# Side-chain swaps in a nanobody against a MutS-like domain

The target is a DNA mismatch repair protein MutS-like N-terminal domain-containing protein from Bacteroidota.

Target sequence: MKKNPINKEHYKSFRTIRNKYPGAVVLLKLAGDYTAFGDHAAIIHRLTGHCLSTLPGIGTICSFSFAETDSILHKLVKAGHKVALCEPLEKL

Starting nanobody, numbered sequentially rather than by an antibody scheme: EVQLVESGGGLVQPGGSLRLSCAASGRTFSINWMAWFRQAPGQEREFVAGINRGGNILLYADSVRGRFTNSRDNSKNTLYLQMNSLRAEDTAVYYCAAAVSSIVILTFRPEDFDYWGQGTLVTVSS

Modelled complex:
Amino acid sequence: MKKNPINKEHYKSFRTIRNKYPGAVVLLKLAGDYTAFGDHAAIIHRLTGHCLSTLPGIGTICSFSFAETDSILHKLVKAGHKVALCEPLEKL
Amino acid sequence: EVQLVESGGGLVQPGGSLRLSCAASGRTFSINWMAWFRQAPGQEREFVAGINRGGNILLYADSVRGRFTNSRDNSKNTLYLQMNSLRAEDTAVYYCAAAVSSIVILTFRPEDFDYWGQGTLVTVSS
């Protein structure tokens, strides 16, 4: 099955949720992965070593599988972050 | 609007097993996350295990990972916690909890959840 690529609508969703929940690291559920954007992606990279990617027109992202979620969420919370898990968000 | 009822608690020896059940009723279609918490005397409620609506994301406290298994039976609207290799420190009242928001702010603390059961006592003792 073909995955939808990460796009500007997903980035807009991230910004909307970030504004609504300041102080939370925002994770969007996208096509079988969680994805973080911008400075939130950098936080995950710093804490877990997960690779960053850069997408034209969007910027820095970090994506990880559902299987990795347990470990990543616990590391974020132990470091003092709240985590906004966004299931399944089509629009805000 | 959502009711949760736990069952299956009891007295068990160290190394033993128990299976807890949480029957959900009411507006169960609105539940996005379910979890087990526990509270020992003099302690705050602590997160034990969590599971999303799809059942494909399973979260566990470090103290129980590998010994406890969270699962759900959607045909019965029931959440299960299989507890193996029980230890004295597992003694607590176990609570079932549910979150109905499409965005769950996860801190692994009780305020993440909107609805709670009454609790079921698990005692692990010789």

Every structure and binding outcome described here comes from prediction, and nothing has been measured.

Mutant 1. T107P alters a CDR3 threonine that lies against target K82. Relative to the starting design, the swap is predicted to be beneficial, and it becomes the running best. The proline contacts V77 on a target helix instead, and binder L106 gains contact with target L73, although binder F108 loses V77. Proline restricts the backbone and may hold the loop in a shape that suits this hydrophobic surface.

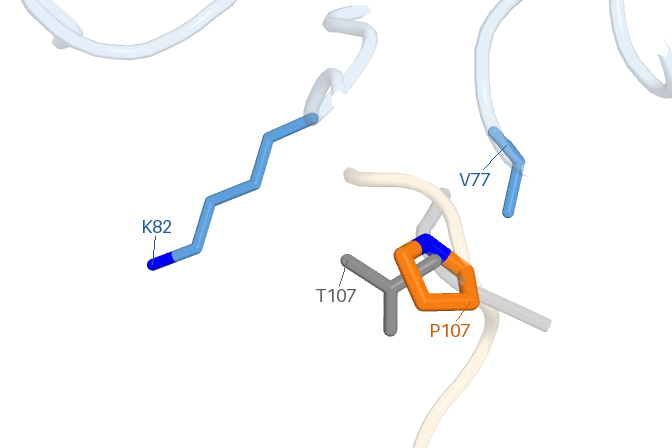
T107P beside target V77 and K82, with the old side chain in gray, the new one in orange and target residues in blue. Each close-up shows one of several predicted models, with close polar atoms joined by dashes; the text counts only contacts that most of the models share.

Mutant 2. L59K+I103Y changes a CDR2 leucine that touches target D70 and L73, and a CDR3 isoleucine that rests on target I17, Y21 and C86. The pair is predicted to be strongly deleterious and is dropped. K59 forms a salt bridge with D70, while Y103 hydrogen-bonds to target K20 and Y21 but loses I17. The new polar bonds may not repay the lost hydrophobic fit, though neither swap can be blamed alone.

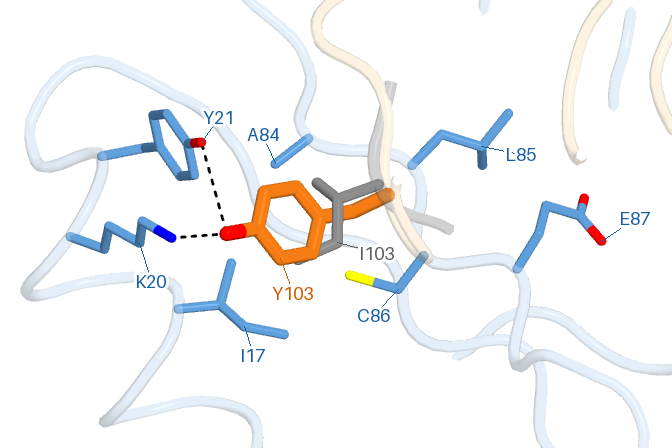
I103Y with target I17, K20, Y21 and A84 through E87.

Mutant 3. P107V replaces the proline that contacts target V77. The predicted effect is severely deleterious, so the proline stays. The nanobody cannot be placed on the target with confidence, which leaves no contacts to interpret. Valine is hydrophobic and similar in size, suggesting that proline's contribution lies in its backbone constraint.

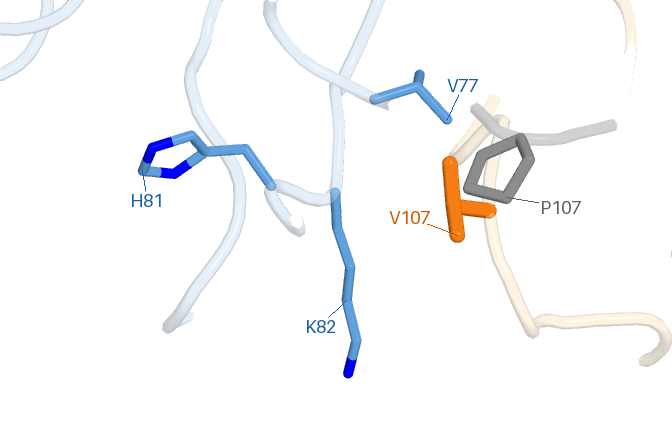
P107V near target V77, H81 and K82.

Mutant 4. L59Q+V104I changes the leucine against target D70 and L73, along with a CDR3 valine that touches target L85 and hydrogen-bonds to it backbone to backbone. Together the swaps are predicted to be beneficial, and both enter the running best. Q59 only grazes the helix spanning target D70 to V77, while I104 keeps both interactions with L85. Elsewhere, binder N32, L58 and L106 gain contact with target E87, L85 and V77, respectively. Isoleucine may cover L85 more fully, and glutamine may be better tolerated beside the charged D70, but their contributions cannot be separated.

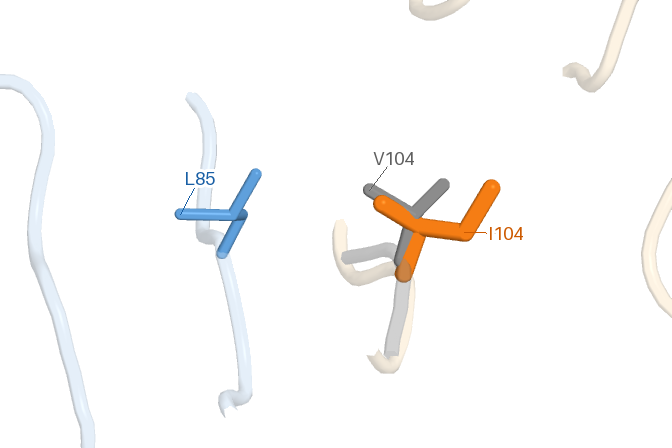
V104I next to target L85.

Mutant 5. W33Q replaces the CDR1 tryptophan that lies across target L85 and E87. This mutant is predicted to be deleterious and is not kept. Q33 makes no lasting contact with the target. Binder I57 picks up target Y34, L73 and L85, but the neighboring contacts gained in mutant 4 disappear. The broad indole ring probably covers the L85 region in a way that a slim, polar side chain cannot.

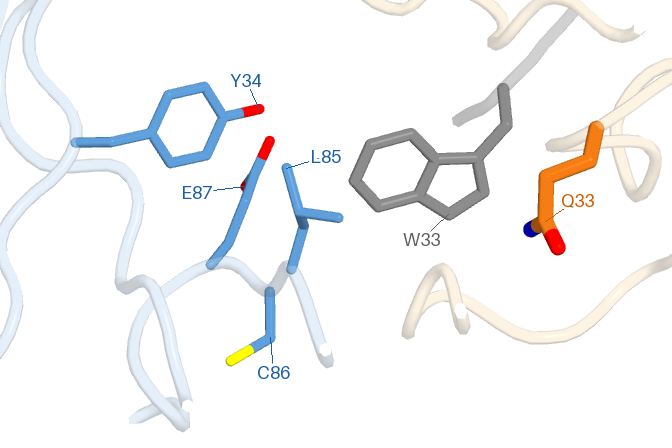
W33Q with target Y34, L85, C86 and E87.

Mutant 6. P107F puts an aromatic ring in place of the proline on target V77. A strongly deleterious effect is predicted, and the running best is unchanged. As with valine, no reliable bound arrangement emerges. Threonine, valine and phenylalanine all fall short of proline, which points to loop conformation rather than hydrophobic bulk as the likely requirement.

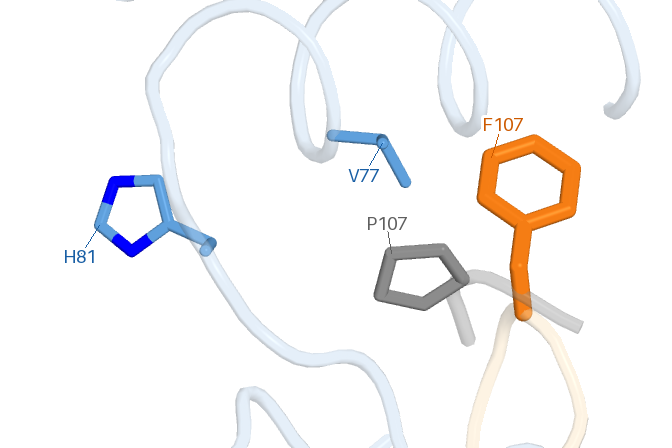
P107F near target V77 and H81.

Mutant 7. L58H changes a CDR2 leucine in contact with target L85. The swap is predicted to be neutral, and leucine is retained. H58 leaves L85 and makes a backbone hydrogen bond to target D70. Binder I57 gains target Y34 and T69, while framework R65 loses its salt bridge with D70 and its hydrogen bond to target H74. These gains and losses may roughly cancel.

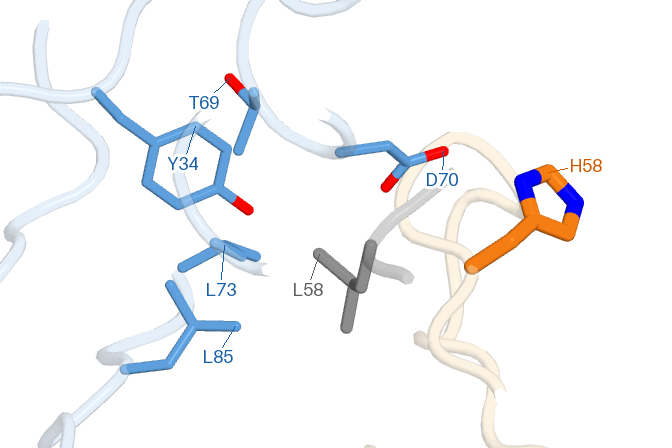
L58H with target Y34, T69, D70, L73 and L85.

Mutant 8. L106F enlarges a CDR3 leucine that touches target L73, V77 and L85 and shares a backbone hydrogen bond with target V83. Predicted to be beneficial, the swap joins the running best. F106 keeps all of these partners. Binder I57 gains target K29, Y34 and T69, while binder L58 loses L85. The larger, flat ring probably fills more of the hydrophobic space between the target's helix and strand.

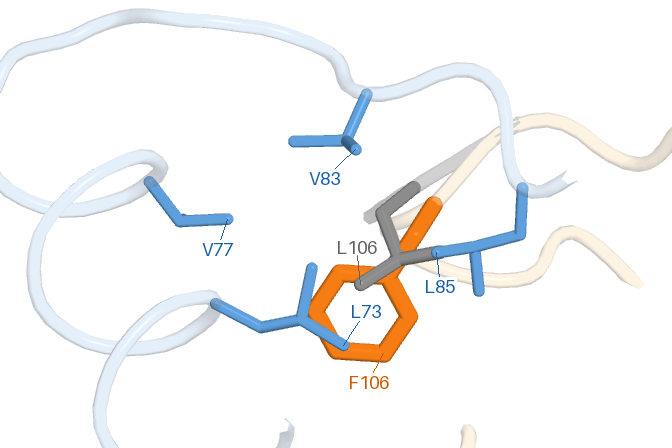
L106F among target L73, V77, V83 and L85.

Mutant 9. N32K places a positive charge in CDR1, where the asparagine now only brushes target E87. The predicted outcome is neutral, so the swap is not carried forward. K32 also makes only glancing contact and forms no salt bridge. Binder N52 loses its hydrogen bond to E87, and binder Q59 loses the contact it has with target L85 in the running best. A flexible lysine at the rim may remain mostly in solvent, gaining little from the nearby acid.

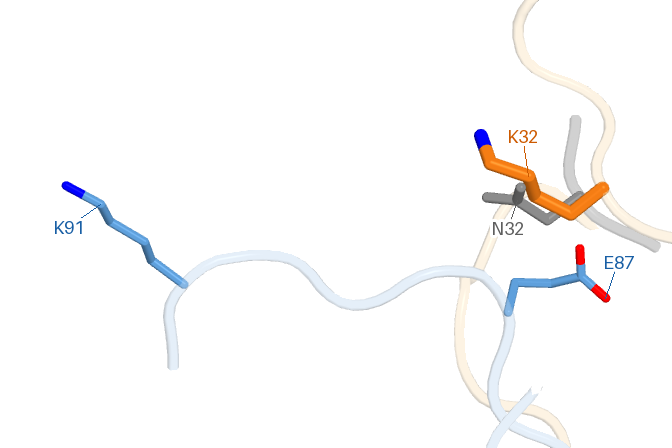
N32K near target E87 and K91.

Mutant 10. I105V shortens a CDR3 isoleucine that sits against target Y21, K82 and A84. This too is predicted to be neutral, and isoleucine stays. V105 retains Y21 and K82 but no longer reaches A84, and binder Q59 and F106 lose contact with target L85. A smaller nonpolar side chain appears sufficient to cover the tyrosine ring and the aliphatic part of the lysine.

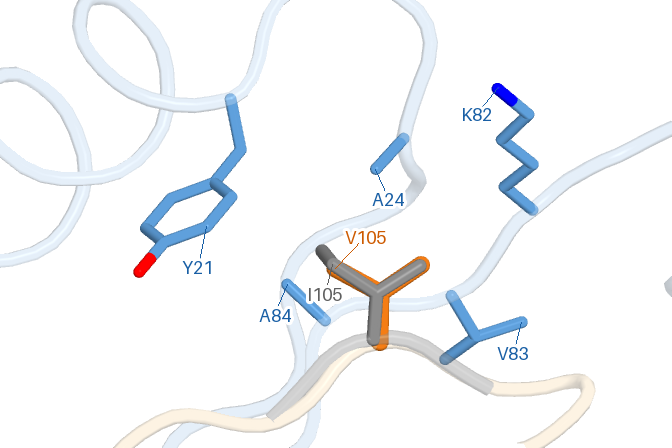
I105V with target Y21, A24, K82, V83 and A84.

Mutant 11. F106V shrinks the side chain that spans target L73, V77 and L85. The change is predicted to be deleterious, leaving phenylalanine in the running best. V106 keeps L85 and the backbone bond to target V83 but loses both helix residues. Framework Y60 also loses its backbone hydrogen bond to target D70. Valine is probably too short to bridge from the strand to the helix.

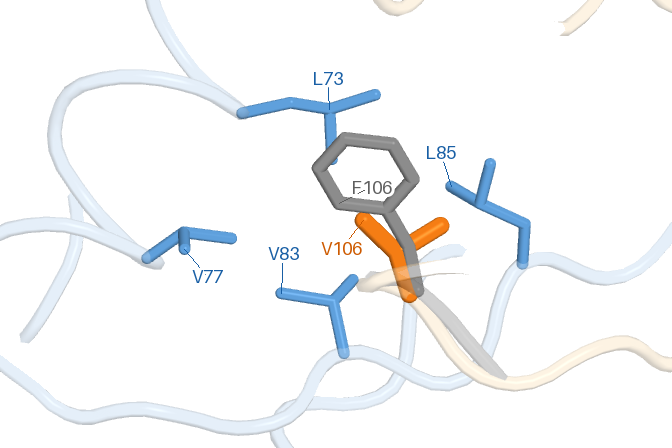
F106V among target L73, V77, V83 and L85.

Mutant 12. N56T+F106L changes a CDR2 asparagine that skims target F66 and returns the phenylalanine on target L73, V77 and L85 to leucine. The combination is predicted to be deleterious and is set aside. T56 rests against F66, but binder I57 loses that residue and target K29. L106 touches target L73, V83 and L85 and misses V77. Mutant 8 already favors phenylalanine over leucine, so the reversion could account for the result, and the effect of N56T remains uncertain.

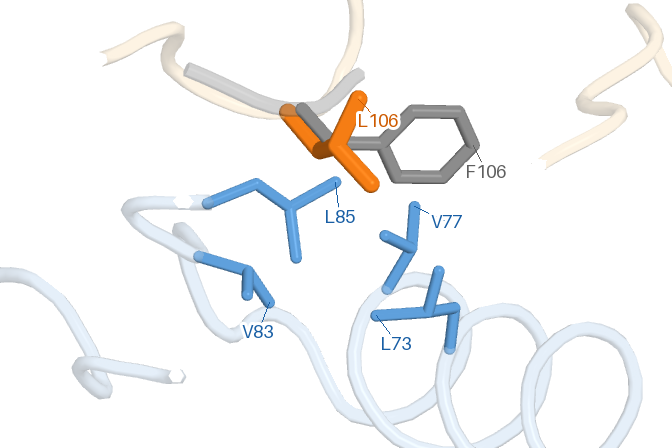
F106L among target L73, V77, V83 and L85.

Mutant 13. I104R introduces a long, charged side chain where isoleucine touches target L85 and pairs with its backbone. The prediction is strongly deleterious, and I104 is kept. R104 preserves the backbone hydrogen bond but loses the side-chain contact. Binder I57 loses target K29 and F66, although binder Q59 gains a hydrogen bond to target D70. Valine and isoleucine are both nonpolar and branched at the beta carbon, which favors an extended strand, whereas arginine probably suits neither this geometry nor the neighboring leucine as well.

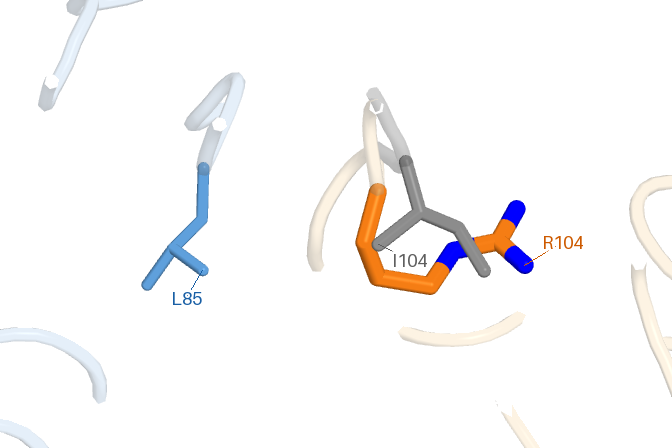
I104R next to target L85.

Mutant 14. I105T puts a hydroxyl group into the site bounded by target Y21, K82 and A84. The swap is predicted to be markedly deleterious and is discarded. T105 touches Y21 and A84 but not K82, and binder Q59 and I104 lose target L85. Threonine is close in shape to the tolerated valine, so polarity is the likelier cause. Its hydroxyl may be shielded from water without finding a hydrogen-bond partner.

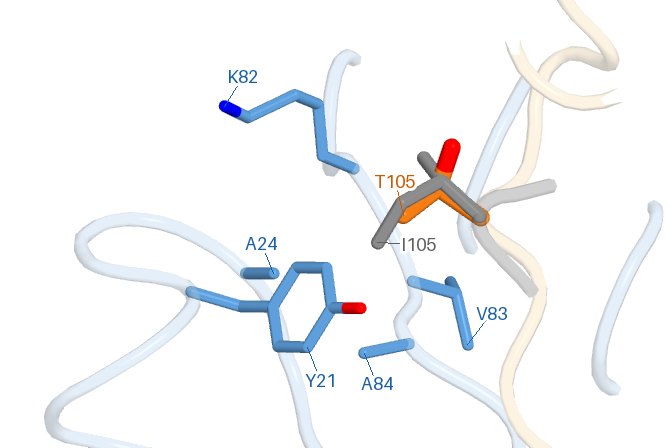
I105T with target Y21, A24, K82, V83 and A84.

Mutant 15. N56T+I103F changes the asparagine at the edge of target F66 and the isoleucine on target I17, Y21 and C86. Together they are predicted to be strongly deleterious, and neither is adopted. T56 contacts F66, and F103 keeps the isoleucine's partners. Binder Q59 loses target L85 and binder Y60 loses its packing against target D70, but these changes hardly explain so large a decline. Both mutants with an aromatic residue at 103 fare badly, hinting that a ring is too bulky, although each carries a second swap.

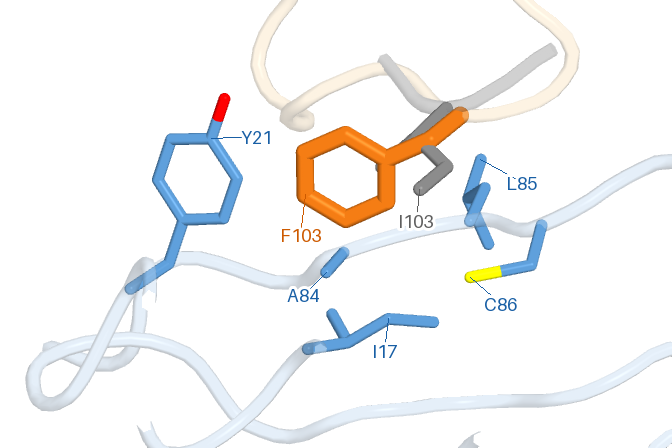
I103F with target I17, Y21, A84, L85 and C86.

Mutant 16. F106I substitutes a beta-branched side chain for the ring against target L73, V77 and L85. It is predicted to be deleterious, so F106 remains. Like valine, I106 keeps L85 and the backbone bond to target V83 but loses L73 and V77. Leucine has the same volume and does reach the helix, so shape seems to matter as well as size.

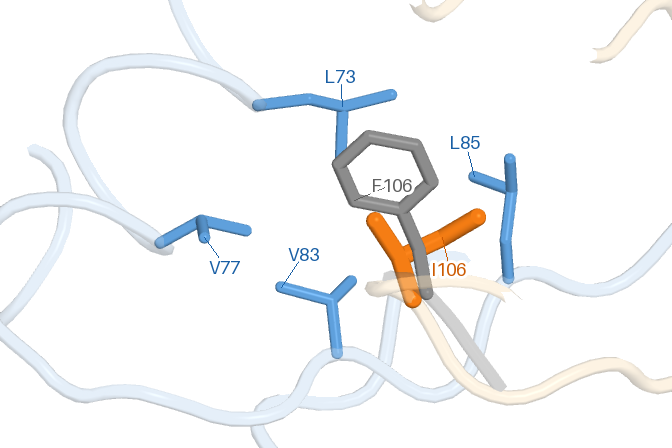
F106I among target L73, V77, V83 and L85.

The best design overall is mutant 8, which carries L59Q+V104I+L106F+T107P. It is predicted to bind far better than the starting nanobody, and its interface is modelled with confidence.

Final sequence: EVQLVESGGGLVQPGGSLRLSCAASGRTFSINWMAWFRQAPGQEREFVAGINRGGNILQYADSVRGRFTNSRDNSKNTLYLQMNSLRAEDTAVYYCAAAVSSIIIFPFRPEDFDYWGQGTLVTVSS

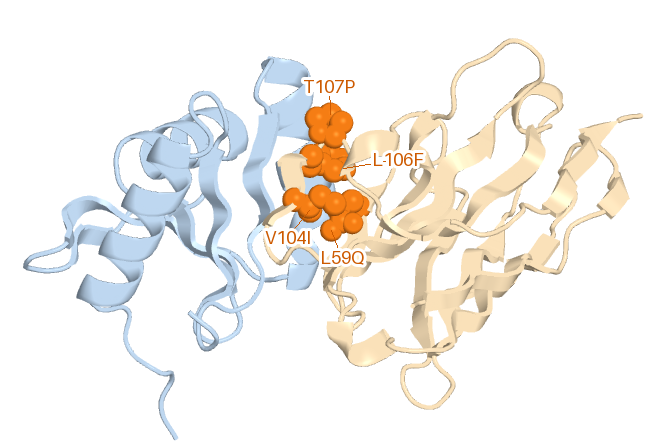
The final complex, with the target in pale blue, the binder in pale orange and the side chains that differ from the start as orange spheres.

The predictions favor a binder whose CDR3 runs along the target's strand, with the backbones of binder residues 102, 104 and 106 hydrogen-bonded to target E87, L85 and V83. The side chains along this stretch should be nonpolar and fitted to their sites. Isoleucine suits 103, against target I17, Y21 and C86. A beta-branched hydrophobic residue suits 104, on target L85, and isoleucine or valine suits 105, against target Y21 and K82. Phenylalanine is preferred at 106, where it reaches target L73 and V77, followed by proline at 107.

Outside CDR3, the predictions favor keeping binder W33 over target L85 and E87. Binder I57 covers target K29, Y34, F66 and T69, Q59 lies against target L73 and L85, and framework Y60, D62 and R65 make polar contacts with target D70 and H74. Of these, I57 and the framework residues are never varied, and Q59 enters only alongside V104I. Binder positions 32 and 58 tolerate the swaps tried, without gain.

The changes to avoid, on these predictions, are replacing P107, trading W33 for a smaller polar residue, placing charge at 104 or a hydroxyl at 105, and using short or beta-branched residues at 106. Aromatic rings at 103 also look unfavorable, though less certainly. Overall, the target appears to reward a close hydrophobic fit more than added salt bridges or hydrogen bonds.